# Tuning a Helical Minibinder Against a Tyr Recombinase Domain

A proline on one of the target's helices gives this site a small nonpolar knob amid threonines, histidines and positively charged side chains. The target is a Tyr recombinase domain-containing protein from Pseudomonadaceae, and its partner is a 94-residue minibinder. All structures and binding effects described here are computed, not measured.

Target sequence: MMPDDLNRFLAEIRSRTTDAEYLVAWLVCRMGMTATAALKLNLDCVEIHENGHIVIKPARAWLSVPKSIERILLEVLSEIKPDWAETPPKERSLIKLFAKHIPAQPYFIDKAFQGKTRILRNSAIFSAMMRGNLDRVTLHHAMGVSMPHLVQLEKLLSADIHCRLDPEFIKKRNKHILGTADD

Starting binder: LTLIEQYYQRYLDLAVELFTGVDNGDKKKIIKFMNFLSELEAQYPKSKDVFQDAKKKLQYLHDNLEKLSDDEQDDILDEVLSAVYEFFIAEFNS

The predicted pose of the binder on its target:
Amino acid sequence: MMPDDLNRFLAEIRSRTTDAEYLVAWLVCRMGMTATAALKLNLDCVEIHENGHIVIKPARAWLSVPKSIERILLEVLSEIKPDWAETPPKERSLIKLFAKHIPAQPYFIDKAFQGKTRILRNSAIFSAMMRGNLDRVTLHHAMGVSMPHLVQLEKLLSADIHCRLDPEFIKKRNKHILGTADD
Amino acid sequence: LTLIEQYYQRYLDLAVELFTGVDNGDKKKIIKFMNFLSELEAQYPKSKDVFQDAKKKLQYLHDNLEKLSDDEQDDILDEVLSAVYEFFIAEFNS
């Protein structure tokens, strides 16, 4: 699934989801989380950085989020725990970030993702590998994807370059090897 | 290769068999990985909690494979494989 397909999916799902449901979909499509893992997140995965911006820890690393996502996240946080920013992390670790807004989780996962969660998640990971130029250790810490899964996806990406003559990959290869733009 | 490096290579190979087997409904690949974890547990008894917890999660996956969605299966696999990876990192750094 190409990056444009992920953007189209997120745009389509926005109109049929609540803010909390949309944030779960965004975490799947951008952070490569399983929906199950996103629904397990507690309020202690969110902090206010010294610069006033929101940071999240979906896996093992603290990450910035786009302003549009930060604004939606703040609304969801205010609905769940208005004083969350003053609440100690130990207490916040007992409060689910999304699950209270999503009462029938298996039904939500099936309806929202239409059985495509694995494909969407793998596409998010591929996008991070290609566009972000991120190594496996960084991806493991930031996105929570297992190291063997990352190795397998890298093998598939390498095989796709050699066995599938995708015009975009050919153009990129020619630029690096020949120093020329595609005709 | 050192003993720990040999186990790490087997972990990578068996992990690929594991998530491919789960995708295909092949429960034998789950048992094969659990047997590997039992071997690690015997060799590294100070980390037995890591391997016992991982085997418990894999037993649940095995027993419920038909009922679990792909998303739920992948979450379990991520938890197990990441915990085992962190064991290897700790051993490499010791």
């Amino acid at each position: 699934m190409m990056p444009d397909d992920l953007n189209r999916f997120l745009a389509e799902i926005r109109s049929r989801t609540t803010d909390a449901e949309y944030l779960v979909a965004w975490l799947v499509c951008r952070m490569g989380m399983t929906a199950t893992a996103a629904l397990k997140l507690n309020l202690d995965c969110v902090e206010i950085h010294e610069n006033g911006h929101i940071v999240i820890k979906p896996a093992r690393a603290w990450l910035s989020v786009p302003k549009s996502i930060e604004r939606i996240l703040l609304e969801v946080l205010s609905e769940i725990k208005p004083d969350w920013a003053e609440t100690p992390p130990k207490e916040r670790s007992l409060i689910k970030l999304f699950a209270k807004h999503i009462p029938a989780q298996p039904y939500f996962i099936d309806k929202a993702f239409q059985g495509k969660t694995r494909i969407l998640r793998n596409s998010a990971i591929f996008s991070a590998m290609m566009r972000g130029n991120l190594d496996r250790v960084t991806l493991h810490h930031a996105m929570g994807v297992s190291m063997p899964h990352l190795v397998q996806l890298e093998k598939l990406l390498s095989a796709d370059i050699h066995c599938r003559l995708d015009p975009e990959f050919i153009k990129k290869r020619n630029k690096h090897i020949l120093g020329t733009a595609d005709d | 290769l050192t003993l720990i490096e040999q186990y790490y290579q087997r972990y990578l190979d068996l992990a690929v068999e594991l998530f491919t087997g789960v995708d295909n409904g092949d429960k034998k690949k789950i048992i094969k990985f659990m047997n590997f974890l039992s071997e690690l547990e015997a060799q590294y008894p100070k980390s037995k909690d890591v391997f016992q917890d991982a085997k418990k999660k894999l037993q649940y996956l095995h027993d419920n494979l038909e009922k679990l969605s792909d998303d739920e299966q992948d979450d379990i696999l991520d938890e197990v494989l990441s915990a085992v990876y962190e064991f290897f990192i700790a051993e490499f750094n010791s």

Binder helix 1 surrounds that proline, target P148, with Y11, L12, A15 and F19. Binder helix 4 presents acidic side chains to target K40, R60, R118 and R121. Each mutant is built on the best design so far and compared with it.

## 1. D75F

Binder D75, on helix 4, lies against target T34 and T36 and forms a salt bridge with K40. With phenylalanine here, predicted affinity is higher, and the mutation is kept. The ring covers target T34, T36, A37 and K40. This broader packing probably outweighs the loss of the salt bridges that binder D75 and E79 made with K40.

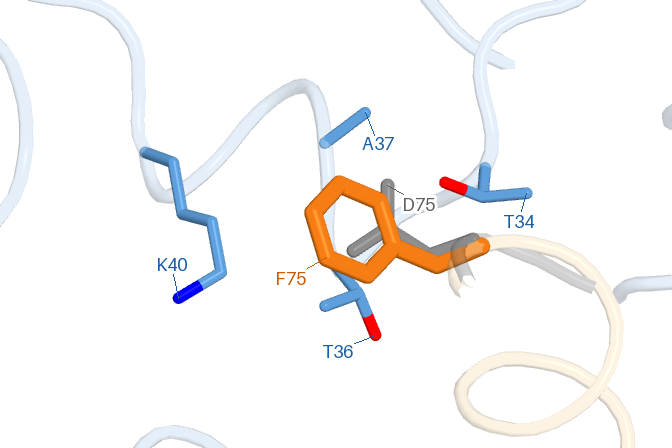
D75F beside target T34, T36, A37 and K40, with the old side chain gray, the new one orange and target residues blue. The close-ups each come from a single predicted structure, whose polar contacts are dashed; the description keeps to bonds found in a majority of the models.

## 2. F75V

Valine replaces the binder ring that spans target T34, T36, A37 and K40. The mutant ranks far worse, so F75 stays. Valine reaches only the threonines, and a new hydrogen bond from binder T20 to target Q152 does not compensate. Hydrophobicity without reach appears insufficient here.

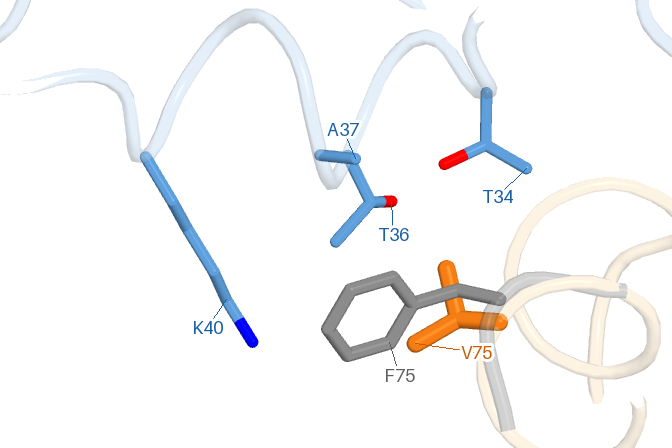
F75V with target T34, T36, A37 and K40.

## 3. Y85A

Binder Y85, on helix 4, rests against target H140 and M147. Trimming it to alanine decreases predicted affinity, and tyrosine is retained. Alanine still meets M147 but loses H140, suggesting that the large ring is valuable because it bridges them.

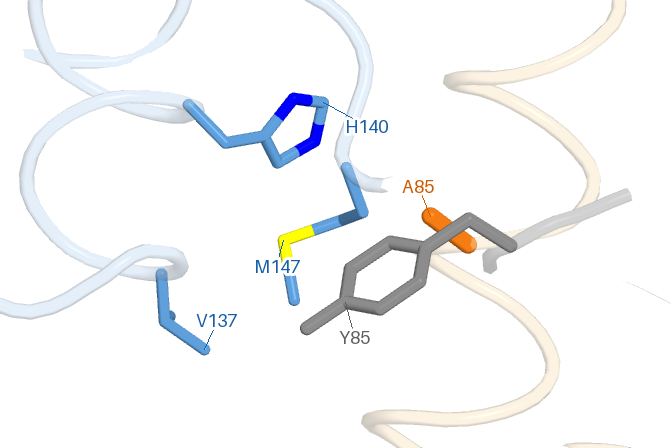
Y85A near target V137, H140 and M147.

## 4. E86H

Neighboring binder E86 forms a salt bridge with target R60 and a hydrogen bond with H140. Histidine ranks about the same and is not adopted. It hydrogen-bonds to both partners and still leans on R60, which may offset the lost charge pairing.

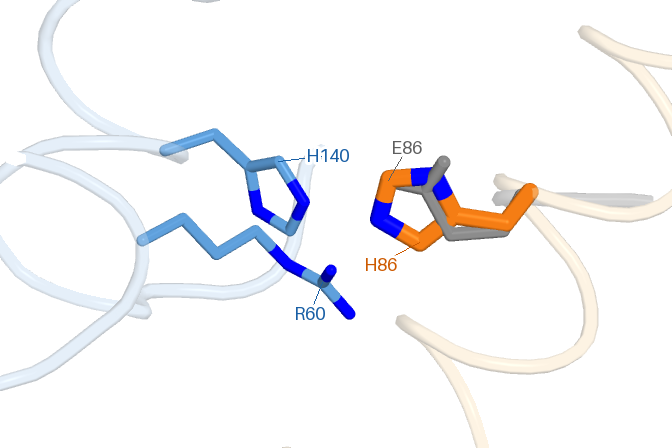
E86H with target R60 and H140.

## 5. F19I

In the best design so far, F19 on binder helix 1 touches target P148 and H149. The isoleucine mutant outperforms it in silico and is carried forward. I19 keeps those contacts and adds target Q152, which also gains a hydrogen bond from binder T20. The smaller, branched side chain may let the helices fit together more closely.

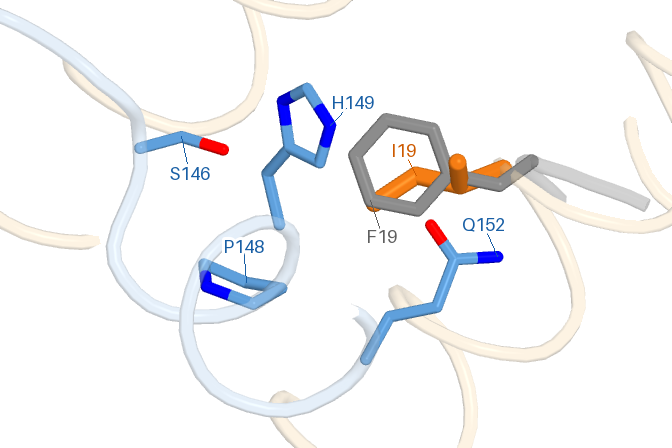
F19I among target S146, P148, H149 and Q152.

## 6. D74P

Binder D74, within helix 4, pairs with the positive charge of target R118. Proline is predicted to be harmful and is dropped. It touches target T34 but forms no salt bridge, and the backbone hydrogen bonding around binder D70 rearranges. Both the missing charge and proline's tendency to distort helices could contribute.

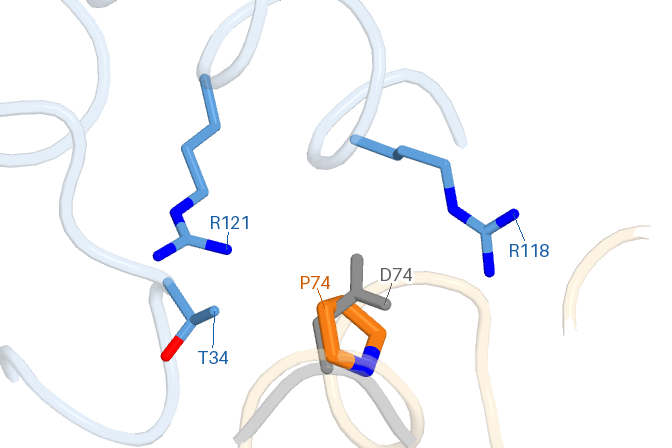
D74P near target T34, R118 and R121.

## 7. D71N

Binder D71, on helix 4, nestles against target T34, A35 and T117, hydrogen-bonding to the backbone of A35 and T36 and to the T36 side chain. Asparagine ranks worse, so aspartate remains.

The amide keeps those hydrogen bonds and adds one to target D110, so the contacts alone do not explain the result. Possibly a negative charge better suits the exposed backbone NH groups where this target helix begins.

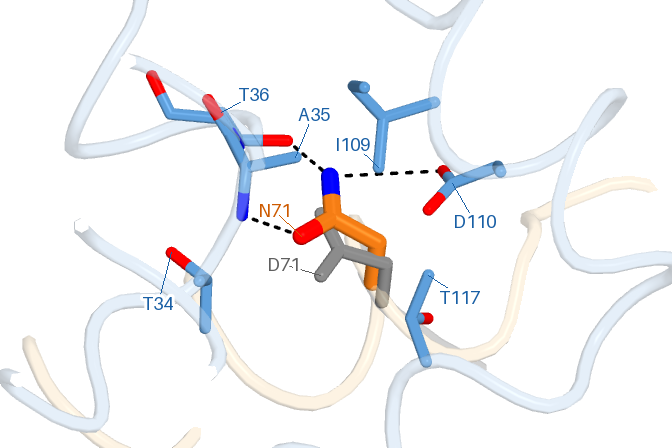
D71N with target T34, A35, T36, D110 and T117.

## 8. D23Q/E86D

Binder D23, on helix 1, forms a salt bridge with target R118, while binder E86 forms one with target R60. Predicted affinity increases for the double mutant, and both mutations are kept. Q23 gives up R118 for a hydrogen bond to target Q152, and the shorter D86 still pairs with R60. The new bond may help, but neither mutation is tested alone, so neither can take the credit.

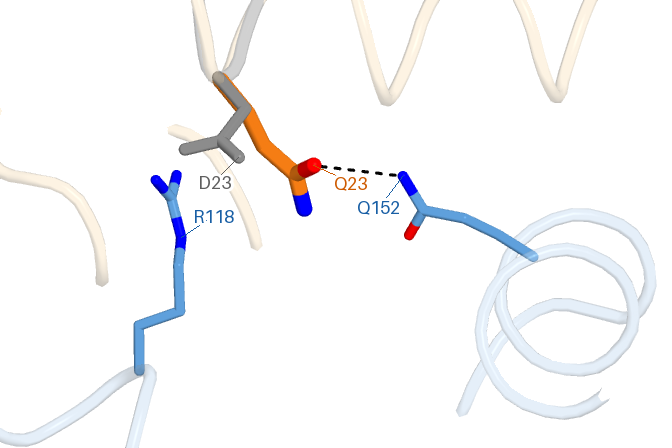
D23Q with target R118 and Q152, the old binder overlaid on the new pose.

## 9. E72K

Binder E72, on helix 4, only grazes target T36. Reversing its charge leaves predicted affinity essentially unchanged, and E72 stays. Lysine makes the same marginal contact, so this position probably lies too far toward the rim for its charge to matter.

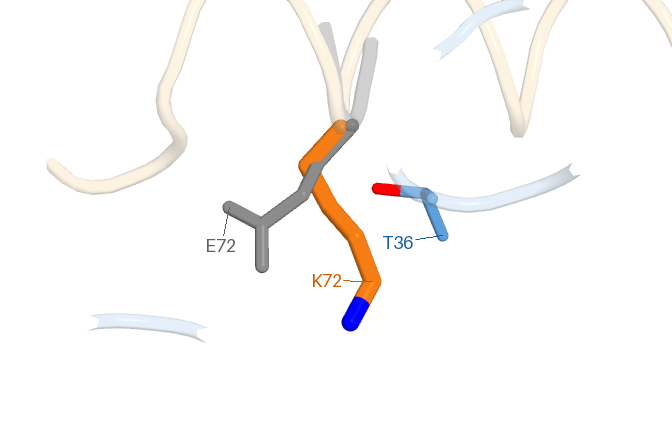
E72K beside target T36.

## 10. I31V

I31, on binder helix 2, has no lasting contact with the target. Valine is predicted to be harmless but brings no gain and is not kept. It also stays off the interface, and the fold apparently tolerates the smaller side chain.

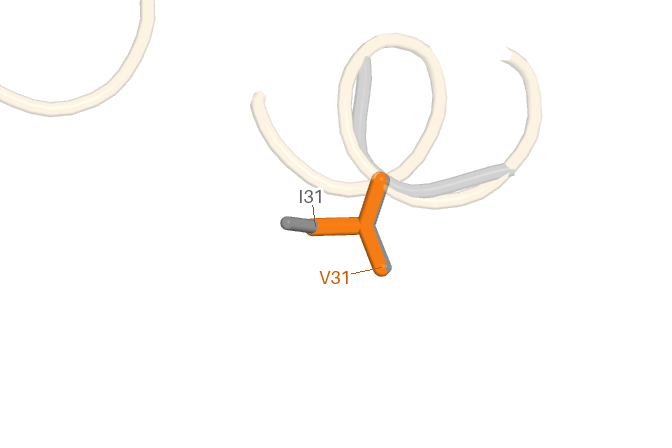
I31V, with no target residue close enough to draw.

## 11. L1S

L1, in the binder's N-terminal loop, does not engage the target consistently. The serine mutant ranks level with the best design so far and is set aside. Serine finds no steady partner either, which likely explains why the added polarity matters little.

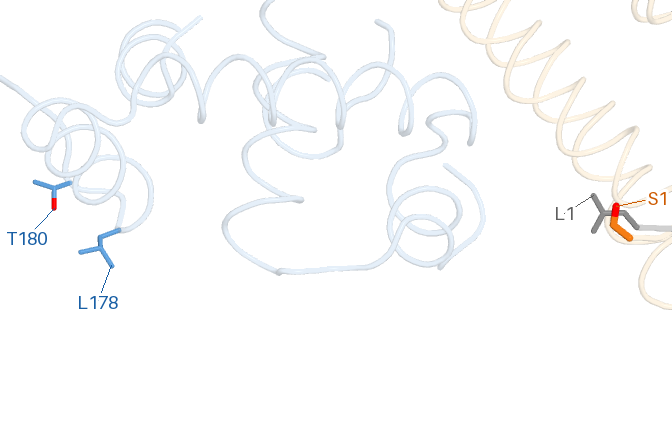
L1S with target L178 and T180.

## 12. D70E

Binder D70, on helix 4, meets target R118 through packing, a salt bridge and a backbone hydrogen bond. Glutamate performs similarly in silico, so D70 remains. The longer acid loses the backbone bond but preserves the packing and salt bridge, which seem to suffice.

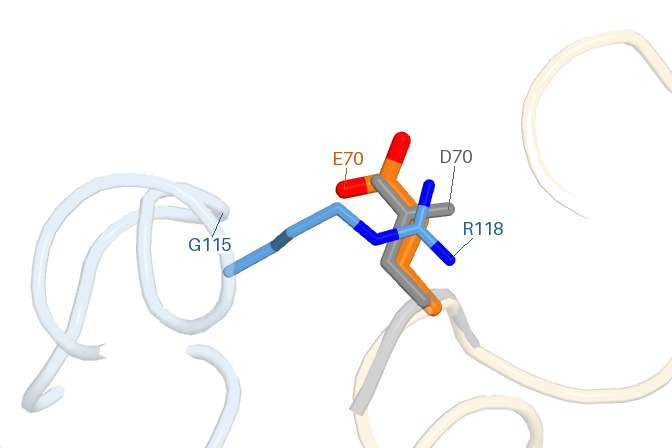
D70E near target G115 and R118.

## 13. L1V

Valine now replaces binder L1, which lacks a stable target contact. Predicted affinity hardly moves, and leucine stays. Valine is just as unengaged as serine, consistent with a terminus that contributes little to the interface.

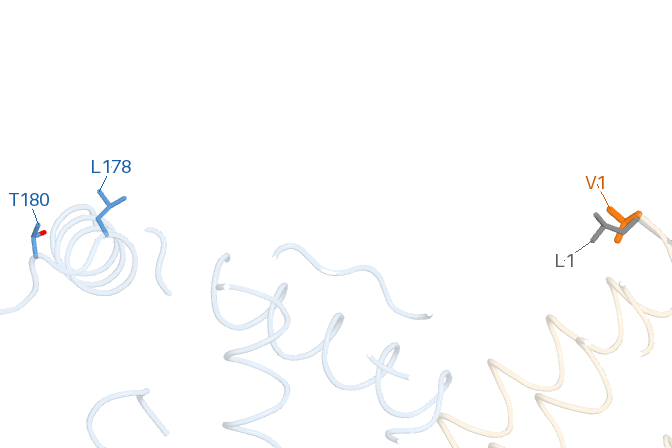
L1V with target L178 and T180.

## 14. T2N

Binder T2 shares that loop and likewise has no regular target partner. Asparagine makes no appreciable difference to the ranking and is not retained. Its amide forms no persistent contact, presumably because the target is out of reach.

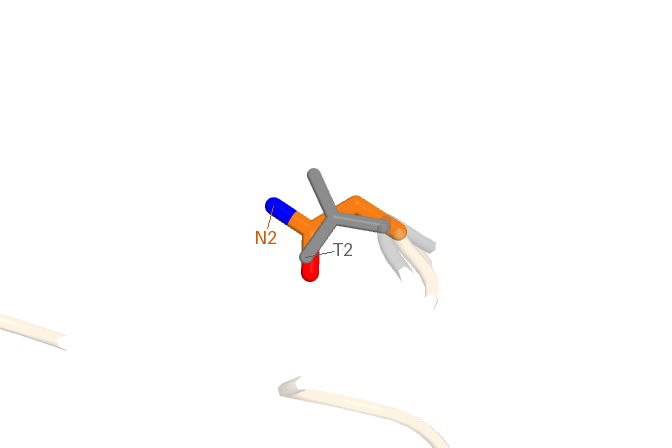
T2N, with no target residue near enough to show.

## 15. F92M

F92 sits late in binder helix 4, without sustained target contact. Methionine is predicted to be neutral, and F92 stays. The new side chain is also uninvolved in the interface, so exchanging one bulky nonpolar group for another probably changes little.

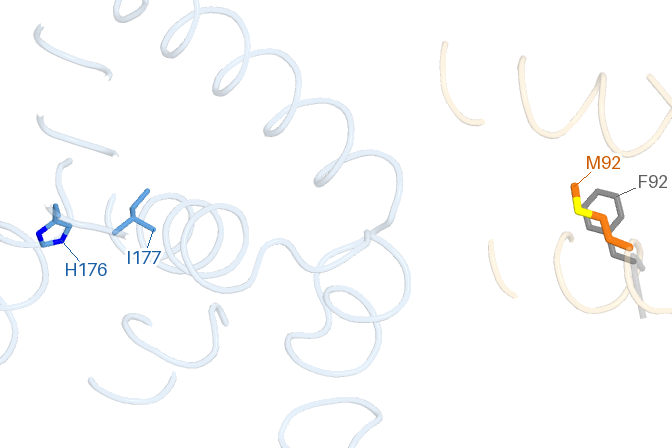
F92M with target H176 and I177.

## 16. S82N

Binder S82, on helix 4, lightly brushes target R60, H140 and S146. Asparagine ranks better and is carried forward. It settles against H140 and S146 and hydrogen-bonds to the backbone of target G144. The longer polar side chain seems to span a gap that serine leaves open.

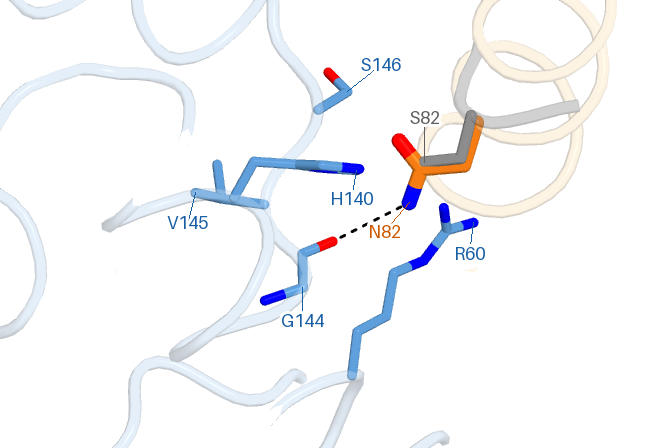
S82N among target R60, H140, G144, V145 and S146.

## 17. D74H

Histidine replaces binder D74, the salt-bridge partner of target R118. Predicted affinity is much lower, so D74 is retained. The ring lies against R118 without a salt bridge. Elsewhere, binder V16 loses contact with target V151, and binder Q23 and Q73 lose their hydrogen bonds to target Q152 and R118, respectively. As with proline, the missing charge is a likely cause, and the ring's bulk may also shift the binder.

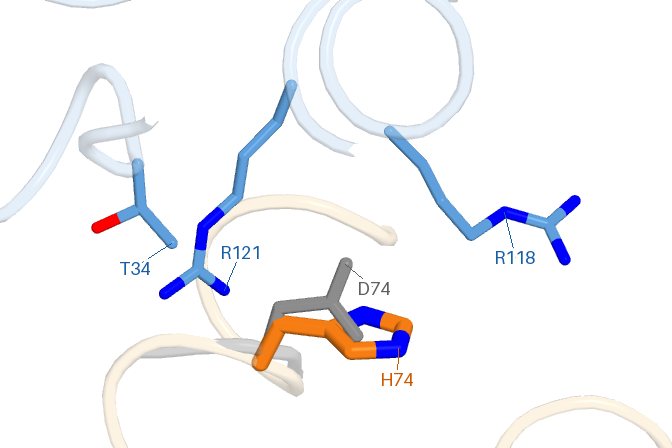
D74H near target T34, R118 and R121.

## What the target wants

The best design overall carries F19I/D23Q/D75F/S82N/E86D. It ranks far better than the start, and its interface is predicted with confidence.

Final binder: LTLIEQYYQRYLDLAVELITGVQNGDKKKIIKFMNFLSELEAQYPKSKDVFQDAKKKLQYLHDNLEKLSDDEQDFILDEVLNAVYDFFIAEFNS

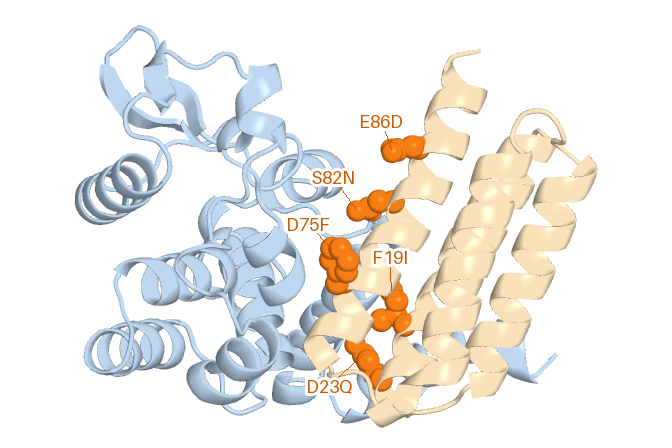
The final complex, with the target pale blue, the binder pale orange and side chains that differ from the start as orange spheres.

The predictions favor a nonpolar cradle around target P148, built from binder Y11, L12, A15, V16, I19 and L81, with isoleucine preferred to phenylalanine at 19. At its edge, polar binder T20 and Q23 hydrogen-bond to target Q152.

On binder helix 4, they favor large aromatic side chains at 75, over target T34, T36, A37 and K40, and at 85, across target H140 and M147. Asparagine suits binder position 82, where it reaches the target's G144 backbone. Aspartate is preferred at binder 71, facing the target backbone at A35 and T36, and at 74, facing target R118. Binder D70, D78 and D86 add salt bridges to target R118, R121 and R60, although 70 and 86 tolerate some variation and 78 is untested.

The changes to avoid, by these predictions, are shrinking the rings at binder 75 and 85 and removing the charge at 71 or 74, especially by placing histidine at 74. The substitutions tried at peripheral binder positions 1, 2, 31, 72 and 92 offer no predicted gain.